# Swapping residues in a minibinder against an anti-sigma factor antagonist

The target is an anti-sigma factor antagonist from Sporosarcina.

Target sequence: MADIEILDNGILVATLRGELDNHKANRIRTQISASIFTGQVRAVIWNLEGLGFMDSAGIGLILGRMRDLAPTGGETLILNPSTTMEKIFNFSGLGPNIRHCTVDMAIGEIGGVLHEQ

Starting binder: MYVFLVYLKPGSKPLPGVKVDPEAEDFNSVESEVGGKKLKMDFNVRGNKVLAIVKESEPVDVEDVVKKVIEVLKEEFGLEVESIEVVKEN

Structure prediction before any mutation:
Amino acid sequence: MADIEILDNGILVATLRGELDNHKANRIRTQISASIFTGQVRAVIWNLEGLGFMDSAGIGLILGRMRDLAPTGGETLILNPSTTMEKIFNFSGLGPNIRHCTVDMAIGEIGGVLHEQ
Amino acid sequence: MYVFLVYLKPGSKPLPGVKVDPEAEDFNSVESEVGGKKLKMDFNVRGNKVLAIVKESEPVDVEDVVKKVIEVLKEEFGLEVESIEVVKEN
């Protein structure tokens, strides 16, 4: 399951819980991708708190949205992955995107980069 | 479900049609089997690294899954494995 919240400052917070089936992952992919391309979303926070693992659909969802953000230099943060997921992300080159912090702290980190609040 | 971190031998070149993408959202999917038990395998190929996620229909020993992963990468993807790490066995 995934809960999506788009903040007024263009930060999207995606909370991933449990396993995503392919249909749900595709719908979330389309929604987030569209929000990035229209300029509504300029940064994505993936909240993985409490998630033990995700399959290829979840990992692909994250990687693809990072690709969508690349043209604008948009930031991606991955919060509180399990030890197993952290190994996978480091293997995939996403180590610099990992944070062990609250969602509010991550919003503050990105907000400083966006220069308005 | 099993997850493997696969390191390829230097100079390994994938066969035509294999998706290779440093920012890949798409995995290369293969259906296979071990002893009549079905395996659904997803491979993300990037540089000399492969992330492999394998879902089994019934319990399969990790050693048999590893052998199948190496076999599929070589035979269907043209990729030679240097080493492989198991990070999830459930």

All structures and binding effects below were predicted by computer, not measured in experiments.

## 1. Y7A and K88E

The first variant swapped the binder's Y7, which lay against target F91, and K88, which rested on target F53. Introducing Y7A and K88E gave a predicted decline in binding. A7 made no lasting contact, and E88 traded F53 for a backbone hydrogen bond with target T84. Uncovering either aromatic ring could explain the decline. The starting design remained the baseline.

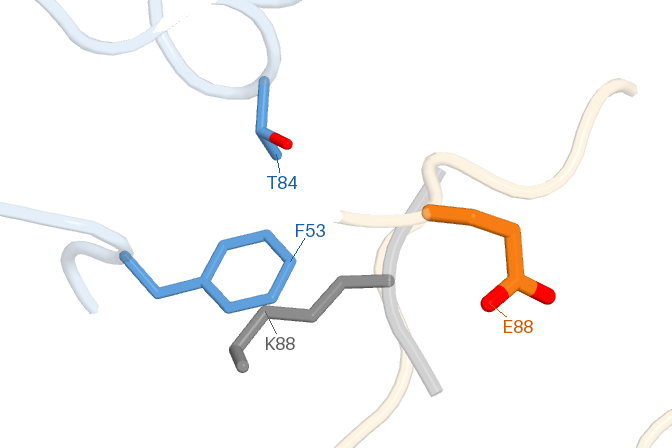
K88E with target F53 and T84, showing the old side chain in gray, the new one in orange and target residues in blue. The close-ups each come from a single predicted structure, whose polar contacts are dashed; the description keeps to bonds found in a majority of the models.

## 2. V50W and L51I

On the binder's fourth strand, V50 grazed target F91, while L51 nestled against target I59, I88 and F91. Owing to V50W and L51I, the modelled complex weakened. W50 still only grazed F91, and I51 lost I59 and I88. Isoleucine branches nearer the backbone and may have fitted this hydrophobic patch poorly, though the tryptophan could also have contributed.

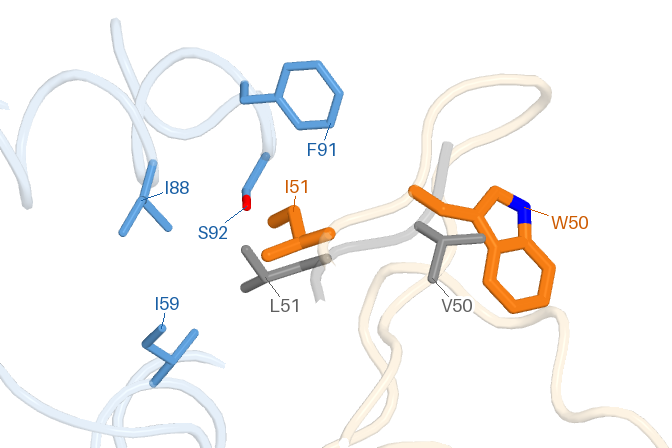
L51I and V50W with target I59, I88, F91 and S92.

## 3. Y7F and E85Y

Binder Y7 leaned on target F91, and binder E85 just reached target K87. The call for Y7F with E85Y was that predicted binding went down. F7 kept the F91 contact, but Y85 had no steady partner. Losing a negative charge near K87 was a plausible cause, although the missing hydroxyl at position 7 could not be excluded.

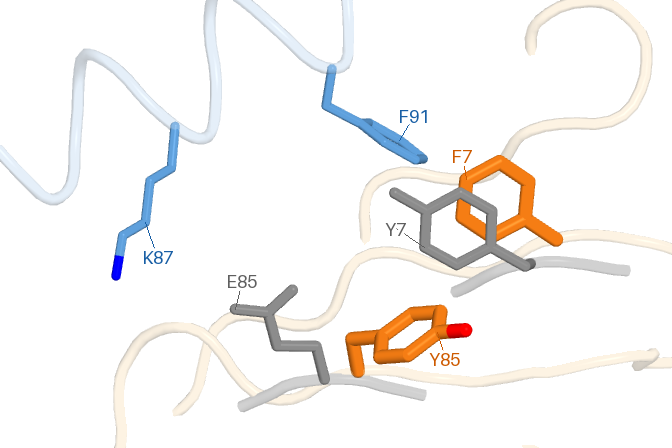
Y7F and E85Y with target K87 and F91.

## 4. K49L

Binder K49 lay along target F91 and hydrogen-bonded to its backbone. When K49L was made, predicted recognition of the target deteriorated sharply. Leucine still touched F91 but could not donate a side-chain hydrogen bond, and binder Y7 slipped off the ring. The position seemed to need lysine's reach and polar tip as well as its hydrocarbon stem.

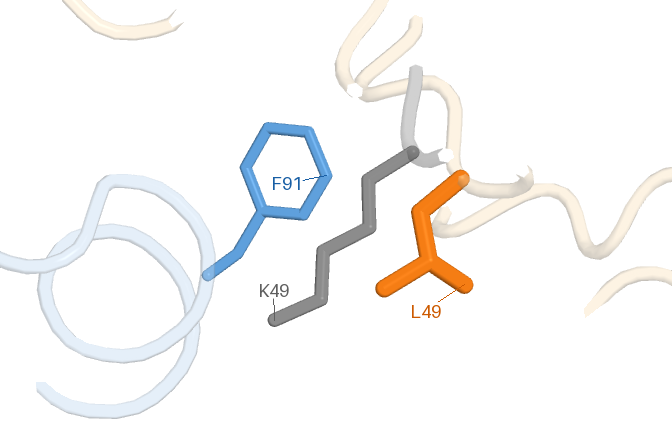
K49L with target F91.

## 5. F27H

F27, in a binder loop, covered the target's helical residues S56 and I59. Introducing F27H brought a decline in computed binding. Histidine kept S56 but lost I59, and the hydrogen bonds from binder D42 and R46 to the target disappeared. A smaller, more polar ring was probably a poor partner for isoleucine.

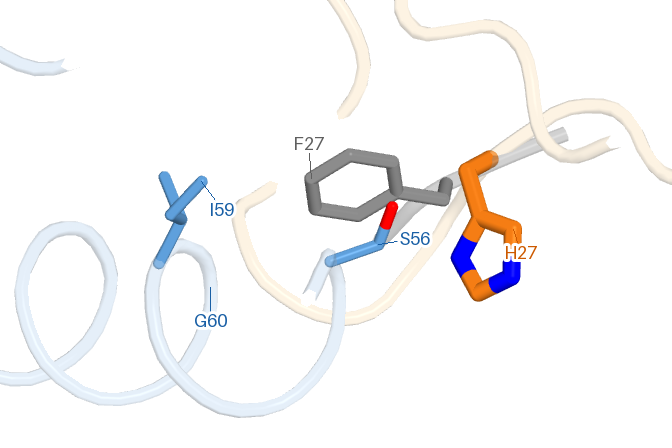
F27H with target S56, I59 and G60.

## 6. F27Y

This variant gave the same binder ring, seated on target S56 and I59, a hydroxyl. Owing to F27Y, the complex was predicted to weaken. Tyrosine also kept S56 and lost I59. Since both a smaller and a larger ring failed to reach it, added polarity looked like the shared problem.

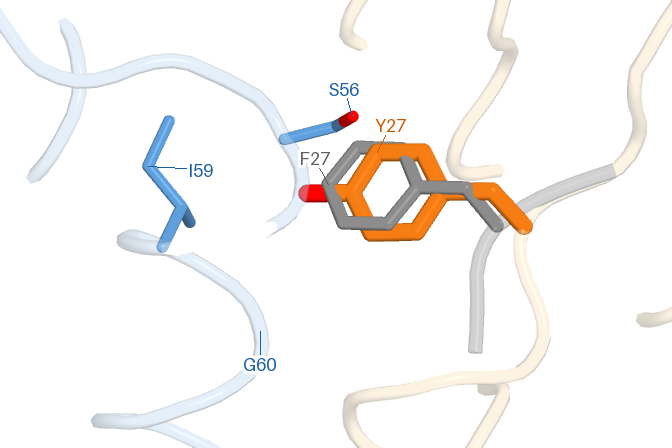
F27Y with target S56, I59 and G60.

## 7. R46L and L51Y

Binder R46 hydrogen-bonded to the backbone of target S92, and binder L51 sat among target I59, I88 and F91. For R46L with L51Y, the call was that predicted binding fell steeply. L46 touched F91 and S92 without the hydrogen bond. Y51 kept leucine's partners, but binder F27 lost I59. Crowding by tyrosine, the missing bond, or both may have been responsible.

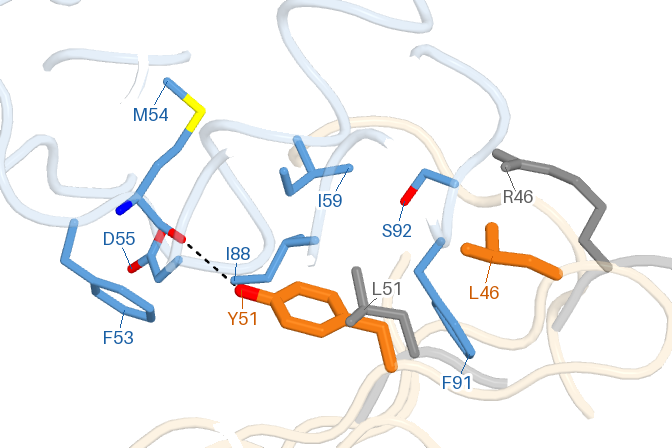
L51Y and R46L with target F53, M54, D55, I59, I88, F91 and S92.

## 8. E25P

Binder loop residue E25 formed salt bridges with target R29 and R65 and lay over target G60 and G64. Once E25P was made, predicted recognition improved. Proline gave up the salt bridges and settled against target L63 and R67, while binder L5 and V87 gained contact with target K87. Its rigid, nonpolar ring may have steadied the loop against the helix, outweighing charge pairs that water readily competes for. This variant became the baseline.

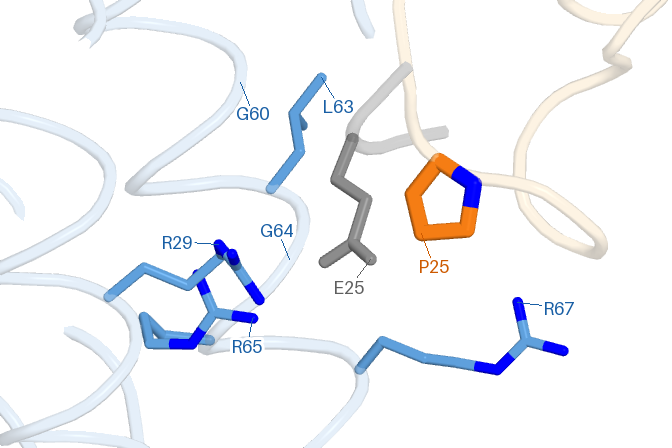
E25P with target R29, G60, L63, G64, R65 and R67.

## 9. P22A

In the same binder loop, the backbone of P22 hydrogen-bonded to target R67. Introducing P22A produced a decline in modelled binding. Alanine held no steady contact, and binder P25 also let go of R67. Alanine offers the same backbone carbonyl, so proline's role was probably to hold the loop in position.

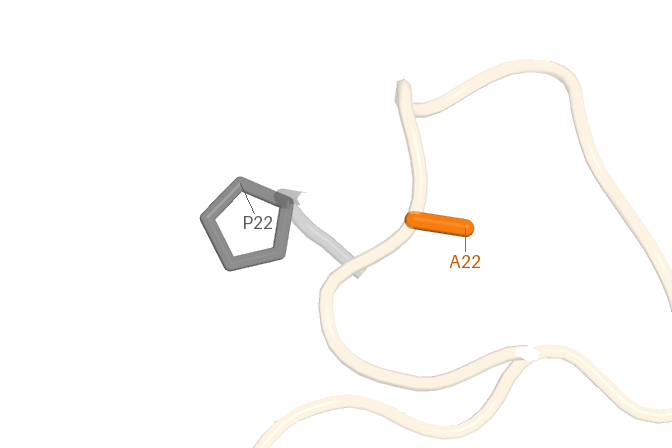
P22A, with the old binder laid onto the new pose and no target residue near enough to draw.

## 10. A24K and S29T

Binder A24 brushed target R67, while S29, on the binder's second strand, had no regular partner. With A24K and S29T, the predicted complex stayed much as before. Neither new side chain engaged the target steadily, which probably explained the indifference. The baseline was unchanged.

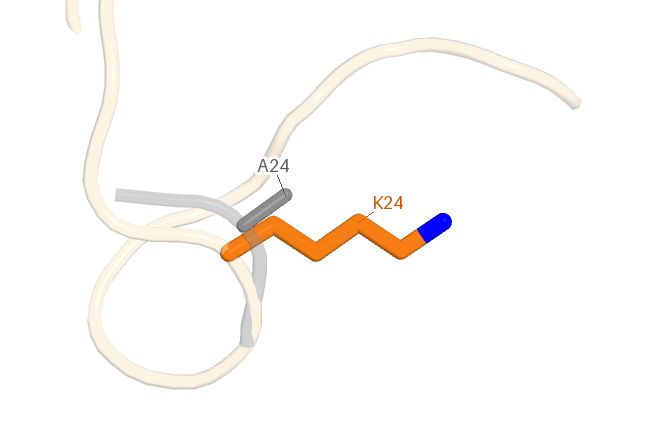
A24K, with no target residue near enough to draw.

## 11. A24K and D26G

Here the swap at binder A24, which brushed target R67, came with one at D26, a loop residue without a steady target contact. The call for A24K with D26G was that predicted binding went up. K24 found no stable partner, G26 lightly touched target L63, and binder R46 gained packing against target S92. Glycine may have allowed a better turn beside P25, but D26G was never tested alone, so the gain belonged to the pair. Both swaps joined the baseline.

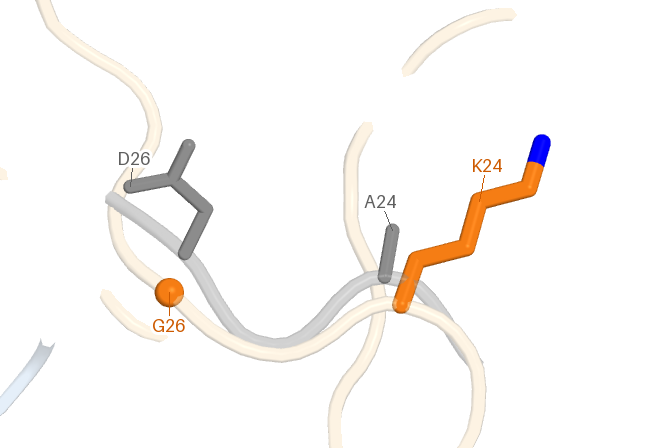
A24K and D26G, with no target residue near enough to draw.

## 12. S29T

Binder S29, still without a regular target partner, was now swapped alone. When S29T was made, predicted recognition continued essentially unaltered. Threonine likewise stayed out of the interface, so its extra methyl apparently mattered little. The baseline kept serine.

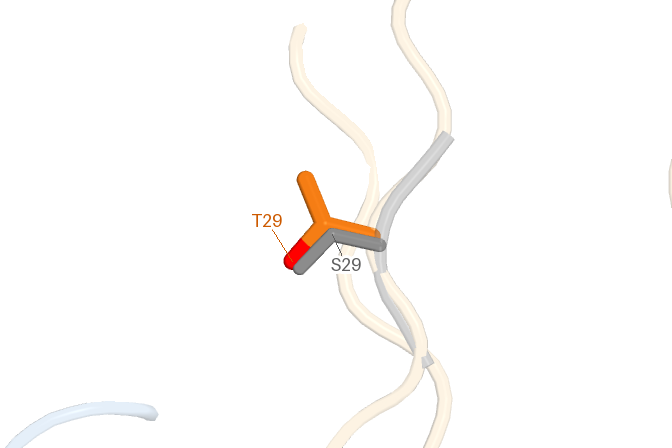
S29T, with no target residue near enough to draw.

## 13. E23D and R46Q

Binder E23 skimmed target R67, and binder R46 pressed on target S92 while hydrogen-bonding to its backbone. Introducing E23D and R46Q led to a predicted decline in binding. Q46 still bonded to S92, but no longer to its backbone. D23 shifted toward target N26 and R29, and binder P25 lost target L63 and R67. Either the displaced loop or the altered bond could have been costly.

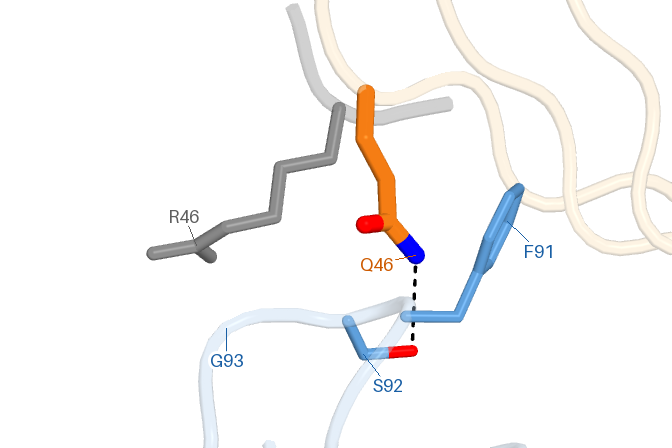
R46Q with target F91, S92 and G93.

## 14. I53D

I53, on the binder's fourth strand, rested against target D55 and S56. Owing to I53D, the modelled complex weakened greatly. Aspartate hydrogen-bonded to S56 but put a negative charge beside D55. The binder shifted, pulling its V3 off target I88 and its P25 off target L63. Repulsion and the cost of burying a charge likely outweighed the new bonds.

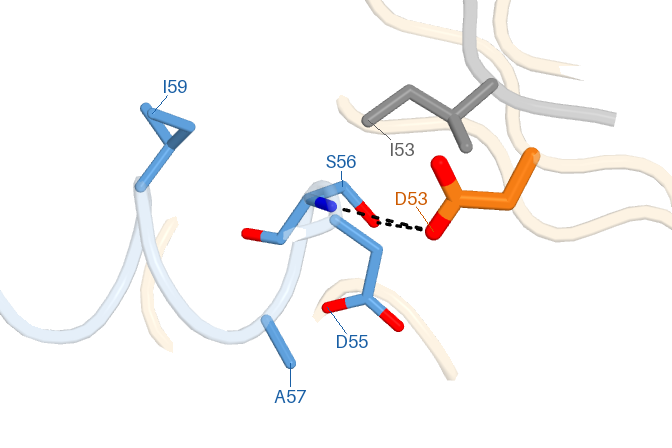
I53D with target D55, S56, A57 and I59.

## 15. G17K

G17 lay in a binder loop with no lasting target contact. The call for G17K was that predicted binding stayed flat. Lysine found no partner either, as expected for a position outside the interface, and the swap was not kept.

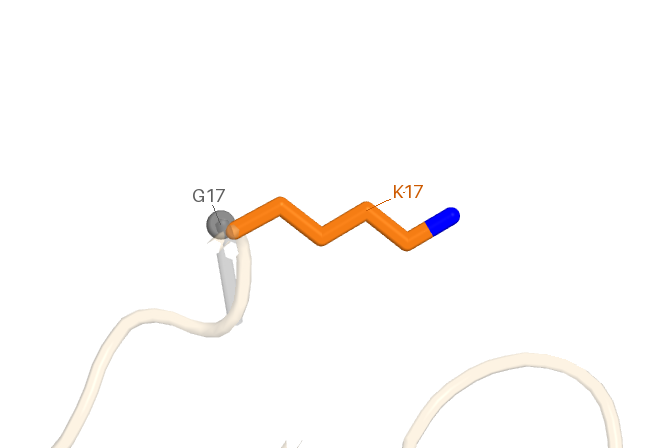
G17K, with no target residue near enough to draw.

## 16. E23Y

Binder E23, in marginal contact with target R67, was swapped alone this time. Once E23Y was made, computed recognition deteriorated. Tyrosine touched R67 just as lightly, and binder P25 lost target L63. As with aspartate at this position, a disturbed loop may have been the cost, though the contacts gave no firm explanation.

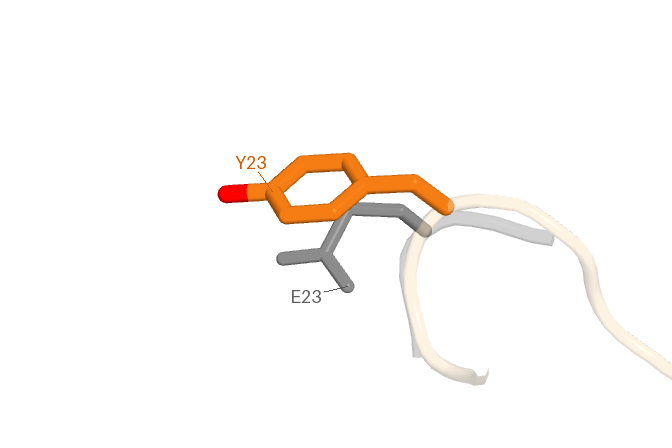
E23Y, with no target residue near enough to draw.

## 17. E85R

In the baseline, E85 on the binder's fifth strand formed a salt bridge with target K87. Introducing E85R gave a large predicted decline in binding. No reliable bound arrangement emerged, so new contacts could not be read. Replacing attraction to K87 with repulsion was the likely reason.

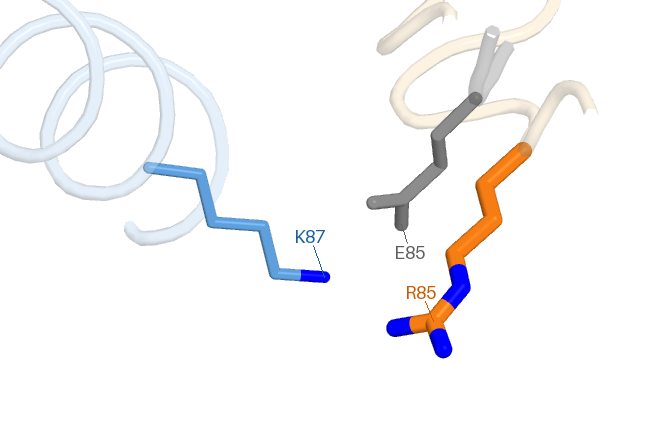
E85R with target K87.

## What this target wants

The best design was the eleventh variant, carrying A24K, E25P and D26G. It was predicted to bind better than the start, with a confidently modelled interface.

Final binder: MYVFLVYLKPGSKPLPGVKVDPEKPGFNSVESEVGGKKLKMDFNVRGNKVLAIVKESEPVDVEDVVKKVIEVLKEEFGLEVESIEVVKEN

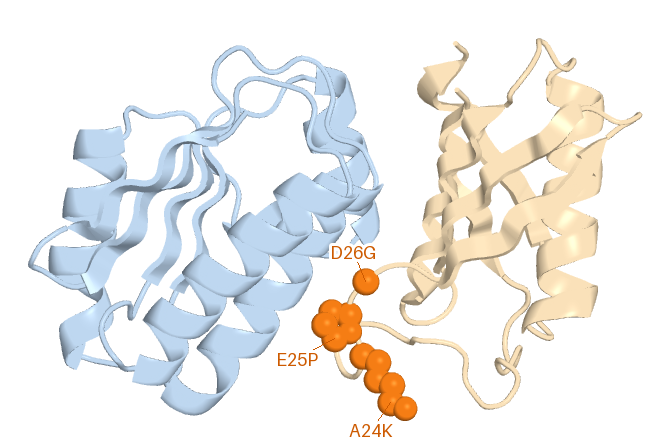
The final complex, with the target in pale blue, the binder in pale orange and the side chains that differ from the start as orange spheres.

The predictions favored nonpolar cover for the target's hydrophobic face: binder L51 on I88 and F91, binder F27 on I59, and binder I53 against D55 and S56. Binder M1, V3, L5, Y7 and K88 extended that cover across target F53, I88 and F91.

Around it, the predictions favored long polar side chains: binder K49 along target F91, R46 reaching the backbone of target S92, and E85 opposite target K87. Binder D42 and K55 paired with target S56 and D55, respectively, but were never varied.

In the binder loop facing target L63 and R67, shape appeared to matter more than salt bridges, with prolines favored at 22 and 25, glutamate at 23, and K24 together with G26. Swaps at binder positions 17 and 29 made little predicted difference.

The predictions argued against polar rings at binder position 27, leucine at 49, and like charges facing target D55 or K87.